# Stepwise mutation of a minibinder against a Leptospira DinB family protein

The binder covers a patch of helix and loop on a DinB family protein from Leptospira, where charged and polar side chains lie beside a tryptophan.

Target sequence: MKINHQIISQLRVLGTILGELKEEEFVEKDSLLCGSSIGQHVRHTLEFIECLINSKEGEILSYDDRKRNLTLESSLSFARETLEKTELDLSDYIPSGKIRIKHILNETESFITETNGERELLFVLDHMIHHMALIRIAMENKFQWIFLPADFGYTPSTLIARSVPR

Starting binder, 79 residues: SKNMTIKEKVRDSKRELWLRAKKKLNQQYKKGDPVSVEALRKIFLEQIKEMGLEEIYSSAQGQKALANMVARLKKIHQQ

Predicted starting complex, target first:
């Protein structure tokens, strides 16, 4: 599956970067991230992926109601282990042809729309790239001794735009 | 703990080594001026010696980290 392989490729890149961080760097709050940490962005990335791939056929998907595990943002070793597990689980994931997804608007209102597994994989990939872009900002400004691939946190279209002379 | 691997020792020493090398680079070169890989590597090696990290950075892991930091700092300096 083409989309699965792109997410797996990004997870492998993220995993390499996690291997270069110390625990205190992983959890350090950053003003450039509006007070969040690299660990919080990794937790969001992994939780959205896990929410999709662990969903059962016939159940209503809700990223808003997803299971949260705060250890993912506070324990670098646990985050690295979870990333590896997520990569393996994703390699076996077969997207459903039809998914119902719940959107929470406020405390009293929600609505359900129809989507499919391939569209949700694209959403999860975009969501992941978003968080990796924020991680890139912190890395480029605060942890400069760690090398980042040039495409870390960029979509192909964003990368093309950056290469065009201003 | 007391039984850290070479990989862990390299990882843990990078920040201080980087900051020392950057400070030395800025003392010797104007921002944006070209600096050769060889000159910048010499700056890093001087700091490695002052920090007592020669054994760690003689390892394969240490040499890879050193090459990466040299290339990265050169790029940042010349931007």
């Amino acid at each position: 599956m083409k989309i699965n392989h792109q997410i797996i490729s990004q997870l492998r890149v993220l995993g390499t970067i996690l291997g270069e961080l110390k625990e205190e760097e992983f959890v350090e709050k950053d003003s450039l991230l509006c007070g969040s940490s690299i660990g919080q962005h990794v937790r969001h990335t992994l939780e959205f992926i896990e929410c999709l791939i662990n969903s059962k056929e016939g159940e209503i998907l809700s990223y808003d109601d997803r299971k949260r595990n705060l250890t993912l943002e506070s324990s670098l070793s646990f985050a690295r282990e979870t990333l590896e597990k997520t990569e393996l689980d994703l390699s076996d994931y077969i997207p459903s042809g039809k998914i119902r997804i719940k959107h929470i608007l406020n405390e009293t209102e929600s609505f359900i729309t129809e989507t499919n597994g391939e569209r949700e994989l694209l959403f999860v990939l975009d969501h992941m790239i978003h968080h990796m872009a924020l991680i890139r900002i912190a890395m480029e400004n605060k942890f400069q001794w760690i090398f980042l691939p040039a495409d870390f946190g960029y979509t192909p279209s964003t990368l093309i735009a950056r290469s065009v002379p201003r | 703990s007391k039984n850290m691997t070479i990989k862990e020792k390299v990882r843990d020493s990078k920040r201080e080594l980087w900051l020392r090398a950057k400070k030395k680079l800025n003392q010797q070169y104007k921002k944006g001026d070209p600096v050769s890989v060889e000159a910048l590597r010499k700056i890093f090696l001087e700091q490695i010696k002052e920090m007592g990290l020669e054994e760690i950075y003689s390892s394969a892991q240490g040499q890879k980290a050193l090459a990466n930091m040299v290339a990265r700092l050169k790029k940042i300096h010349q931007q």

From binder helix 1, R11 lies against target E20 and K22, and D12 against target K22. Binder K14 forms a salt bridge with target E20 and joins R15 and W18 around target W145, with W18 also reaching target Q144. From binder helix 4, M69 meets target W145 and I76 meets target Q144.

All structures and outcomes here come from computer prediction and evaluation of the interface, not from experiment. Each step mutates the incumbent, the best design so far, and is compared with it. Mutations are always in the binder, and target residues are labelled as such.

## 1. D12T, R15S, I76V

With D12T, R15S and I76V, computed binding goes down sharply. The model cannot place the variant reliably, and the starting design stays. D12 rested against target K22, R15 against target W145 and I76 against target Q144. Shortening the latter two side chains may leave too little contact, though no single mutation can be blamed.

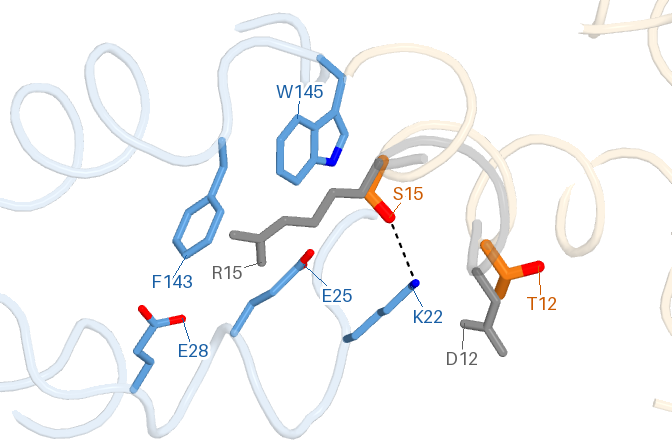
R15S and D12T near target K22, E28 and W145, with old side chains in gray, new ones in orange and target residues in blue. The close-ups each come from a single predicted structure, whose polar contacts are dashed; a bond that most other predictions lack is treated as absent in the text.

## 2. I76L

I76L leaves the ranking about level and is not kept. Leucine meets target Q144 as isoleucine did, suggesting that the branching of this hydrophobic side chain matters little. Binder R15 gains a salt bridge with target E28, to no evident benefit.

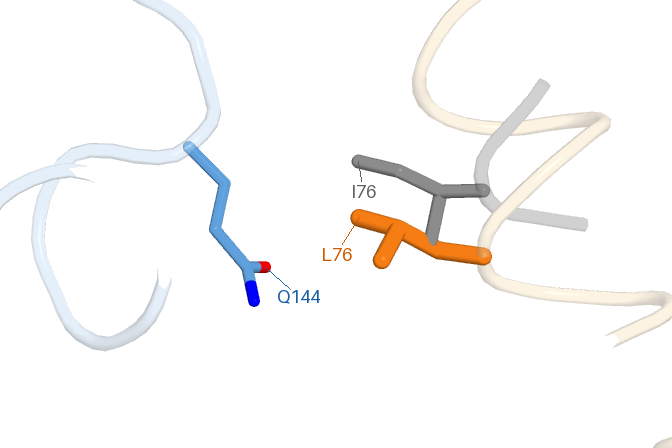
I76L beside target Q144.

## 3. I76Y

I76Y is computed to be roughly neutral, so the incumbent stands. Tyrosine keeps the contact with target Q144, so an aromatic ring appears to fit. Elsewhere, binder R15 pairs with target E28, D12 forms a backbone hydrogen bond with target K22, and R72 bonds to the backbone of target I146. These additions bring no clear gain, and the contacts do not show why.

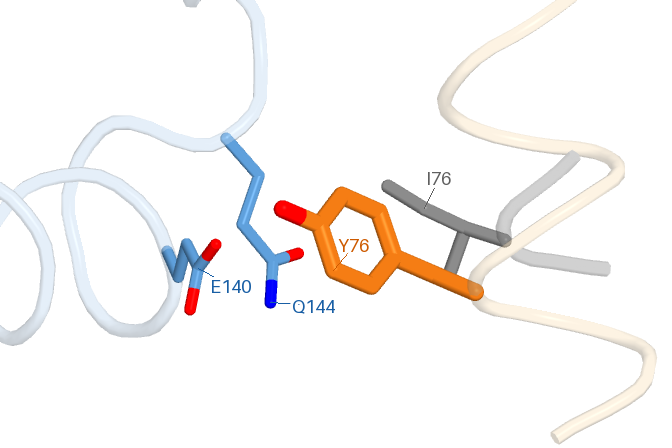
I76Y with target E140 and Q144.

## 4. K22R, R72Y, I76V

The variant carrying K22R, R72Y and I76V ranks far lower and is discarded. Its position on the target is uncertain. Binder K22 only grazed target Q144, R72 grazed target E140 and Q144, and I76 sat against target Q144. All the mutations disturb the surroundings of one glutamine, but such modest contacts do not readily explain so large a loss.

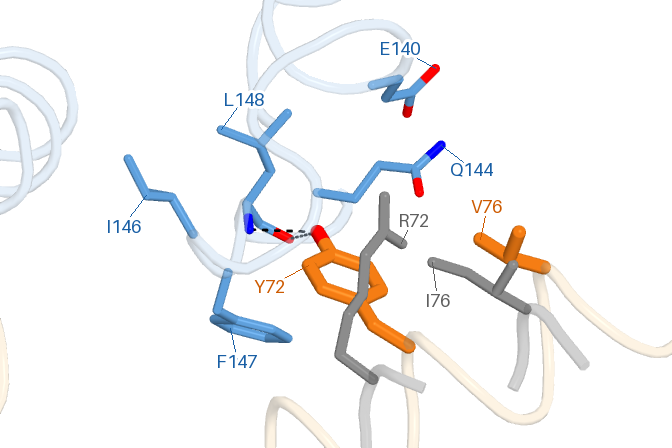
R72Y and I76V near target E140, Q144 and I146.

## 5. R11M, R15K

Computed binding goes up with R11M and R15K, and the pair enters the incumbent. Methionine keeps the contact that R11 made with target E20 but no longer reaches target K22, from which binder D12 also eases away. Lysine at 15 still lies against target W145. Removing a positive charge beside target K22 may help, although the two mutations are not separated.

In this incumbent, binder N68 rests against target F147, while M69 only brushes target W145.

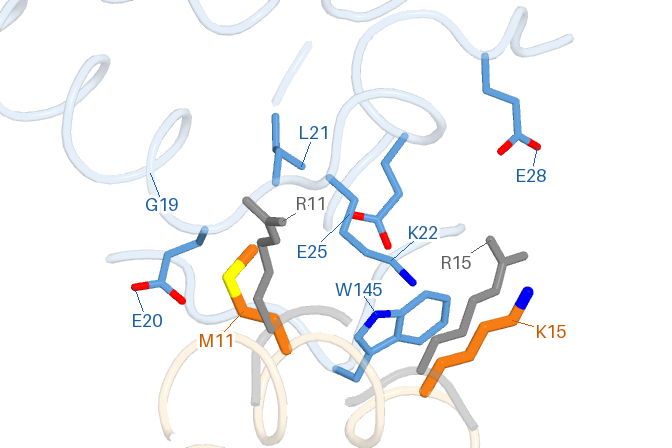
R11M and R15K with target E20, K22 and W145.

## 6. K14A, W18F, I76D

Together, K14A, W18F and I76D are computed to be strongly unfavorable and are dropped. No dependable complex emerges. Alanine cannot supply the salt bridge of K14 to target E20 or its reach to target W145. Phenylalanine offers target Q144 and W145 a smaller ring than W18, and aspartate puts a charge where I76 met target Q144. Any of these could contribute.

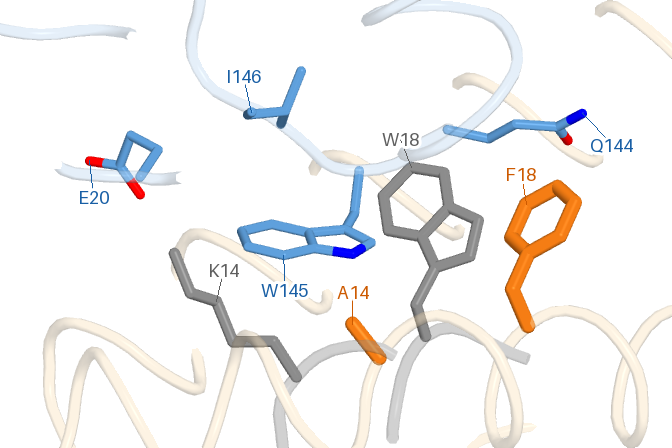
K14A and W18F with target E20, Q144 and W145.

## 7. D12Q, N68A, M69I

D12Q, N68A and M69I send computed binding far down, and the incumbent is unchanged. The docking becomes unreliable. D12 and M69 had only marginal contact with target K22 and W145, respectively, whereas N68 lay against target F147. Alanine may be too short to meet that ring, and β-branched isoleucine may fit helix 4 less well than methionine.

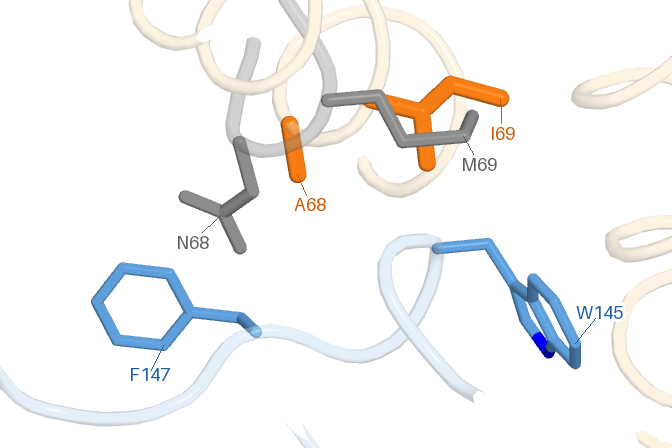
N68A and M69I near target W145 and F147.

## 8. M11H, W18M, N68V

The combination of M11H, W18M and N68V ranks much lower and is set aside. The model finds no convincing placement. The replaced residues covered target E20 (M11), target Q144 and W145 (W18), and target F147 (N68). Losing the broad indole of W18 is one plausible cause, since flexible methionine offers no comparable flat face.

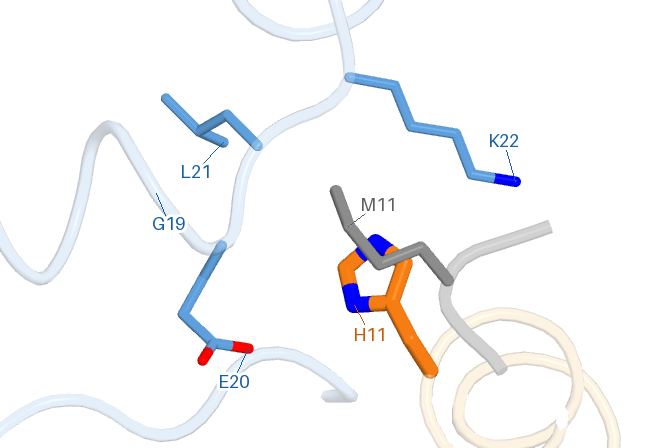
M11H with target G19, E20 and K22.

## 9. M11K, D12L, N68Q

M11K, D12L and N68Q are computed to be unfavorable and do not carry forward. K11 keeps the contact with target E20 and adds a hydrogen bond to the backbone of target G19. L12, like D12, hardly reaches target K22, and Q68 only skims target F147, which N68 met more fully.

Binder K14 also gains a hydrogen bond to the backbone of target W145, and binder K22 one to target Q144. Exposed hydrogen bonds compete with water, so these may not offset the looser contact with target F147 or the return of a charge at 11.

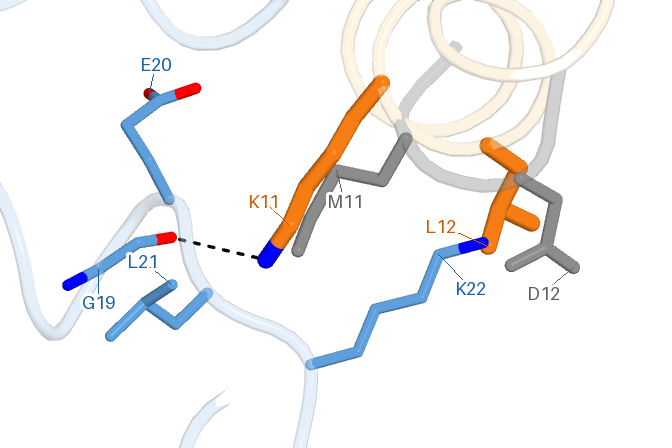
M11K and D12L with target G19, E20 and K22.

## 10. Q47E, N68Y, I76Y

With Q47E, N68Y and I76Y the design ranks higher and becomes the incumbent. Position 47, in helix 2, has no persistent target contact before or after. Y76 touches target Q144 more lightly than I76 did, and binder R72 loses a hydrogen bond to that residue's backbone.

Where N68 met only target F147, Y68 lies against target I146 and F147 and hydrogen bonds to the backbone of target I146 and L148. Tyrosine suits such a loop, offering a ring to nonpolar side chains and a hydroxyl to the main chain. N68Y is the likeliest source of the gain, especially as I76Y was neutral earlier, but it is not tested alone.

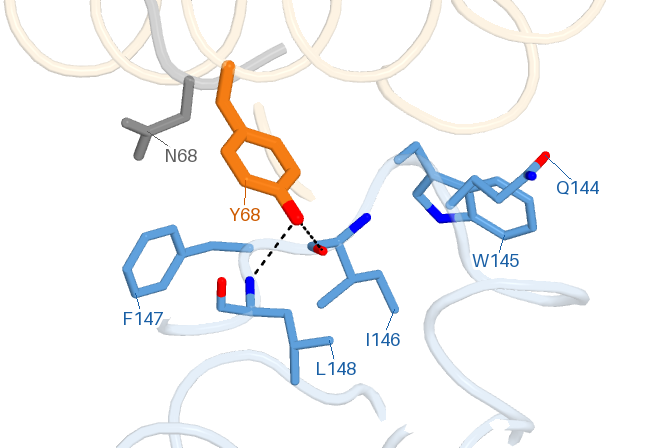
N68Y beside target I146, F147 and L148.

## 11. M69Y, R72N

Computed binding drops steeply with M69Y and R72N, and the pair is rejected. In the incumbent, M69 rests on target W145, while R72 lies against target Q144 and bonds to the backbone of target M139. In the variant the binder shifts, bringing Y69, N72, K14 and W18 against target F147.

Binder K14 trades its packing against target W145 for a bond to that residue's backbone, and Y68 loses both its packing and its hydrogen bond with target I146. The new arrangement apparently fails to replace what it disrupts.

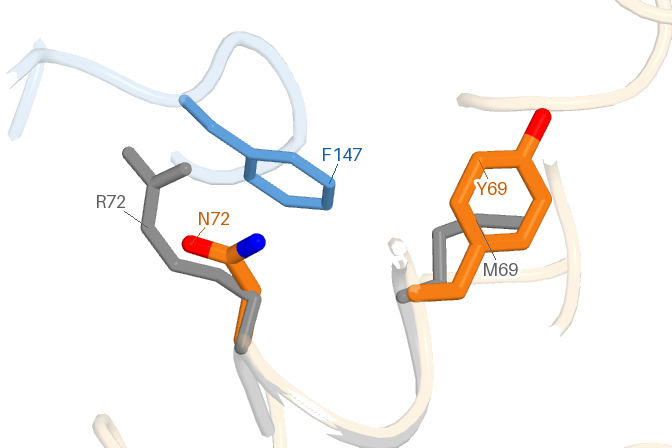
R72N and M69Y near target F147, with the old binder laid onto the new pose.

## 12. Y68R, Y76T

Y68R with Y76T ranks lower, so both tyrosines stay. Arginine still meets target F147 but gives up the contact with target I146 and the backbone bonds to target I146 and L148. Binder M69 also leaves target W145. T76 grazes target Q144 much as Y76 did, which points to position 68 as the probable cause.

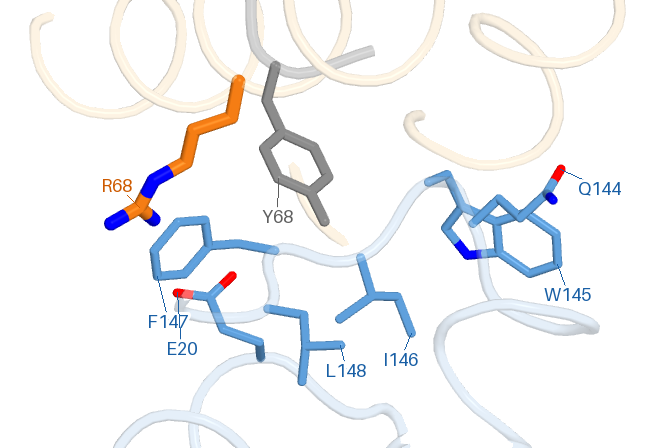
Y68R with target W145, I146, F147 and L148.

## 13. R72N

On its own, R72N is computed to be favorable and joins the incumbent. Arginine leaned on target Q144 and bonded to the backbone of target M139. The shorter asparagine bonds to the backbone of target Q144 instead, and binder Y76 settles more closely against that glutamine. A compact amide may let helix 4 sit better on the loop.

This result also implicates M69Y in step 11, where the same asparagine was present. Tyrosine may be too bulky beside target W145.

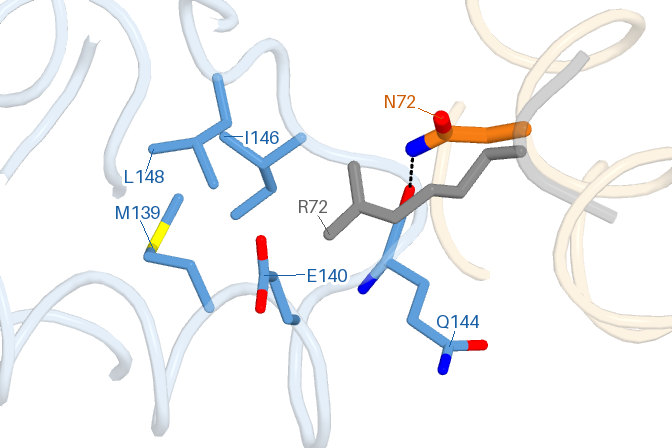
R72N with target M139, E140 and Q144.

## 14. K14Y, Y68Q, N72D

K14Y, Y68Q and N72D rank far below the incumbent and are not retained. The predicted arrangement cannot be trusted. Tyrosine at 14 cannot form the salt bridge to target E20, and glutamine at 68 lacks the ring that covered target I146 and F147. Aspartate, unlike N72, has no side-chain donor for the backbone of target Q144. The loss may reflect several of these changes.

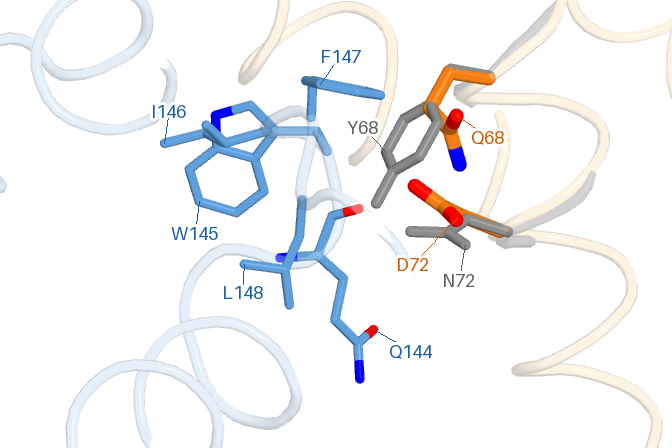
Y68Q and N72D near target Q144, I146 and F147, with the variant laid onto the earlier design's pose.

## 15. K15R, W18L, Y68L

For K15R, W18L and Y68L, computed binding goes down heavily, and the incumbent holds. The model settles on no credible binding mode. K15R restores the starting residue beside target W145. The leucines remove the ring of W18 from target Q144 and W145 and that of Y68, with its hydroxyl, from target I146 through L148. Hydrophobicity alone seems insufficient at one or both positions.

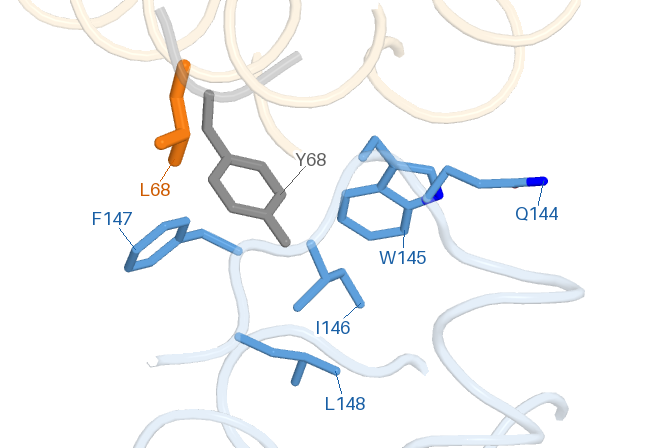
Y68L with target I146, F147 and L148.

## 16. M11S, Y68I, Y76E

The set M11S, Y68I and Y76E is computed to be highly unfavorable and is not adopted. Its placement is left in doubt. Serine shortens the side chain that met target E20, isoleucine cannot reproduce the bonds from Y68 to the backbone of target I146 and L148, and glutamate replaces the ring against target Q144 with a charge. Their shares of the loss are unresolved.

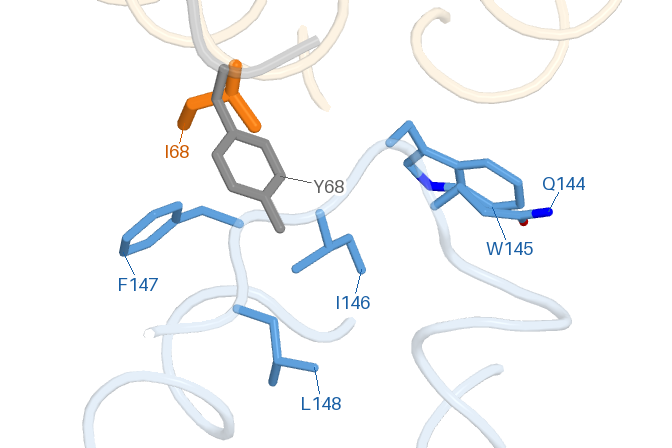
Y68I with target I146, F147 and L148.

## The resulting design

The best design is the incumbent from step 13, carrying R11M, R15K, Q47E, N68Y, R72N and I76Y. It ranks far higher than the start, and its interface is predicted with confidence.

Final binder: SKNMTIKEKVMDSKKELWLRAKKKLNQQYKKGDPVSVEALRKIFLEEIKEMGLEEIYSSAQGQKALAYMVANLKKYHQQ

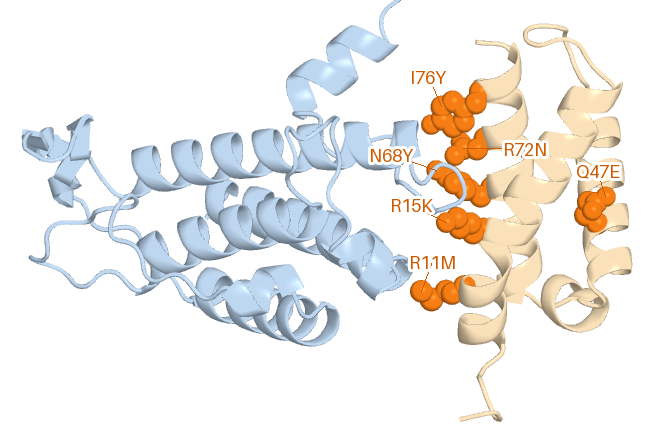
The whole final complex, with the target in pale blue, the binder in pale orange and side chains that differ from the start as orange spheres.

## What the target wants from a binder

The predictions favor a binder that grips the target loop from Q144 to L148 while holding target E20. On helix 1, they favor lysine at 14 for the salt bridge, methionine at 11 against target E20, and a long side chain such as lysine at 15 with tryptophan at 18 around target W145.

On helix 4, they favor tyrosine at 68 to cover target I146 and F147 and bond to the loop backbone, and flexible methionine at 69 against target W145. At 72 they favor asparagine over arginine, the only gain traced to a single mutation. Position 76 accepts isoleucine, leucine or tyrosine against target Q144.

The predictions argue against a bulky ring at 69, against small or acidic residues at 76, and against replacing K14, W18 or Y68, though all these cautions rest on combined mutations. Extra polar contacts alone do not reliably raise computed binding.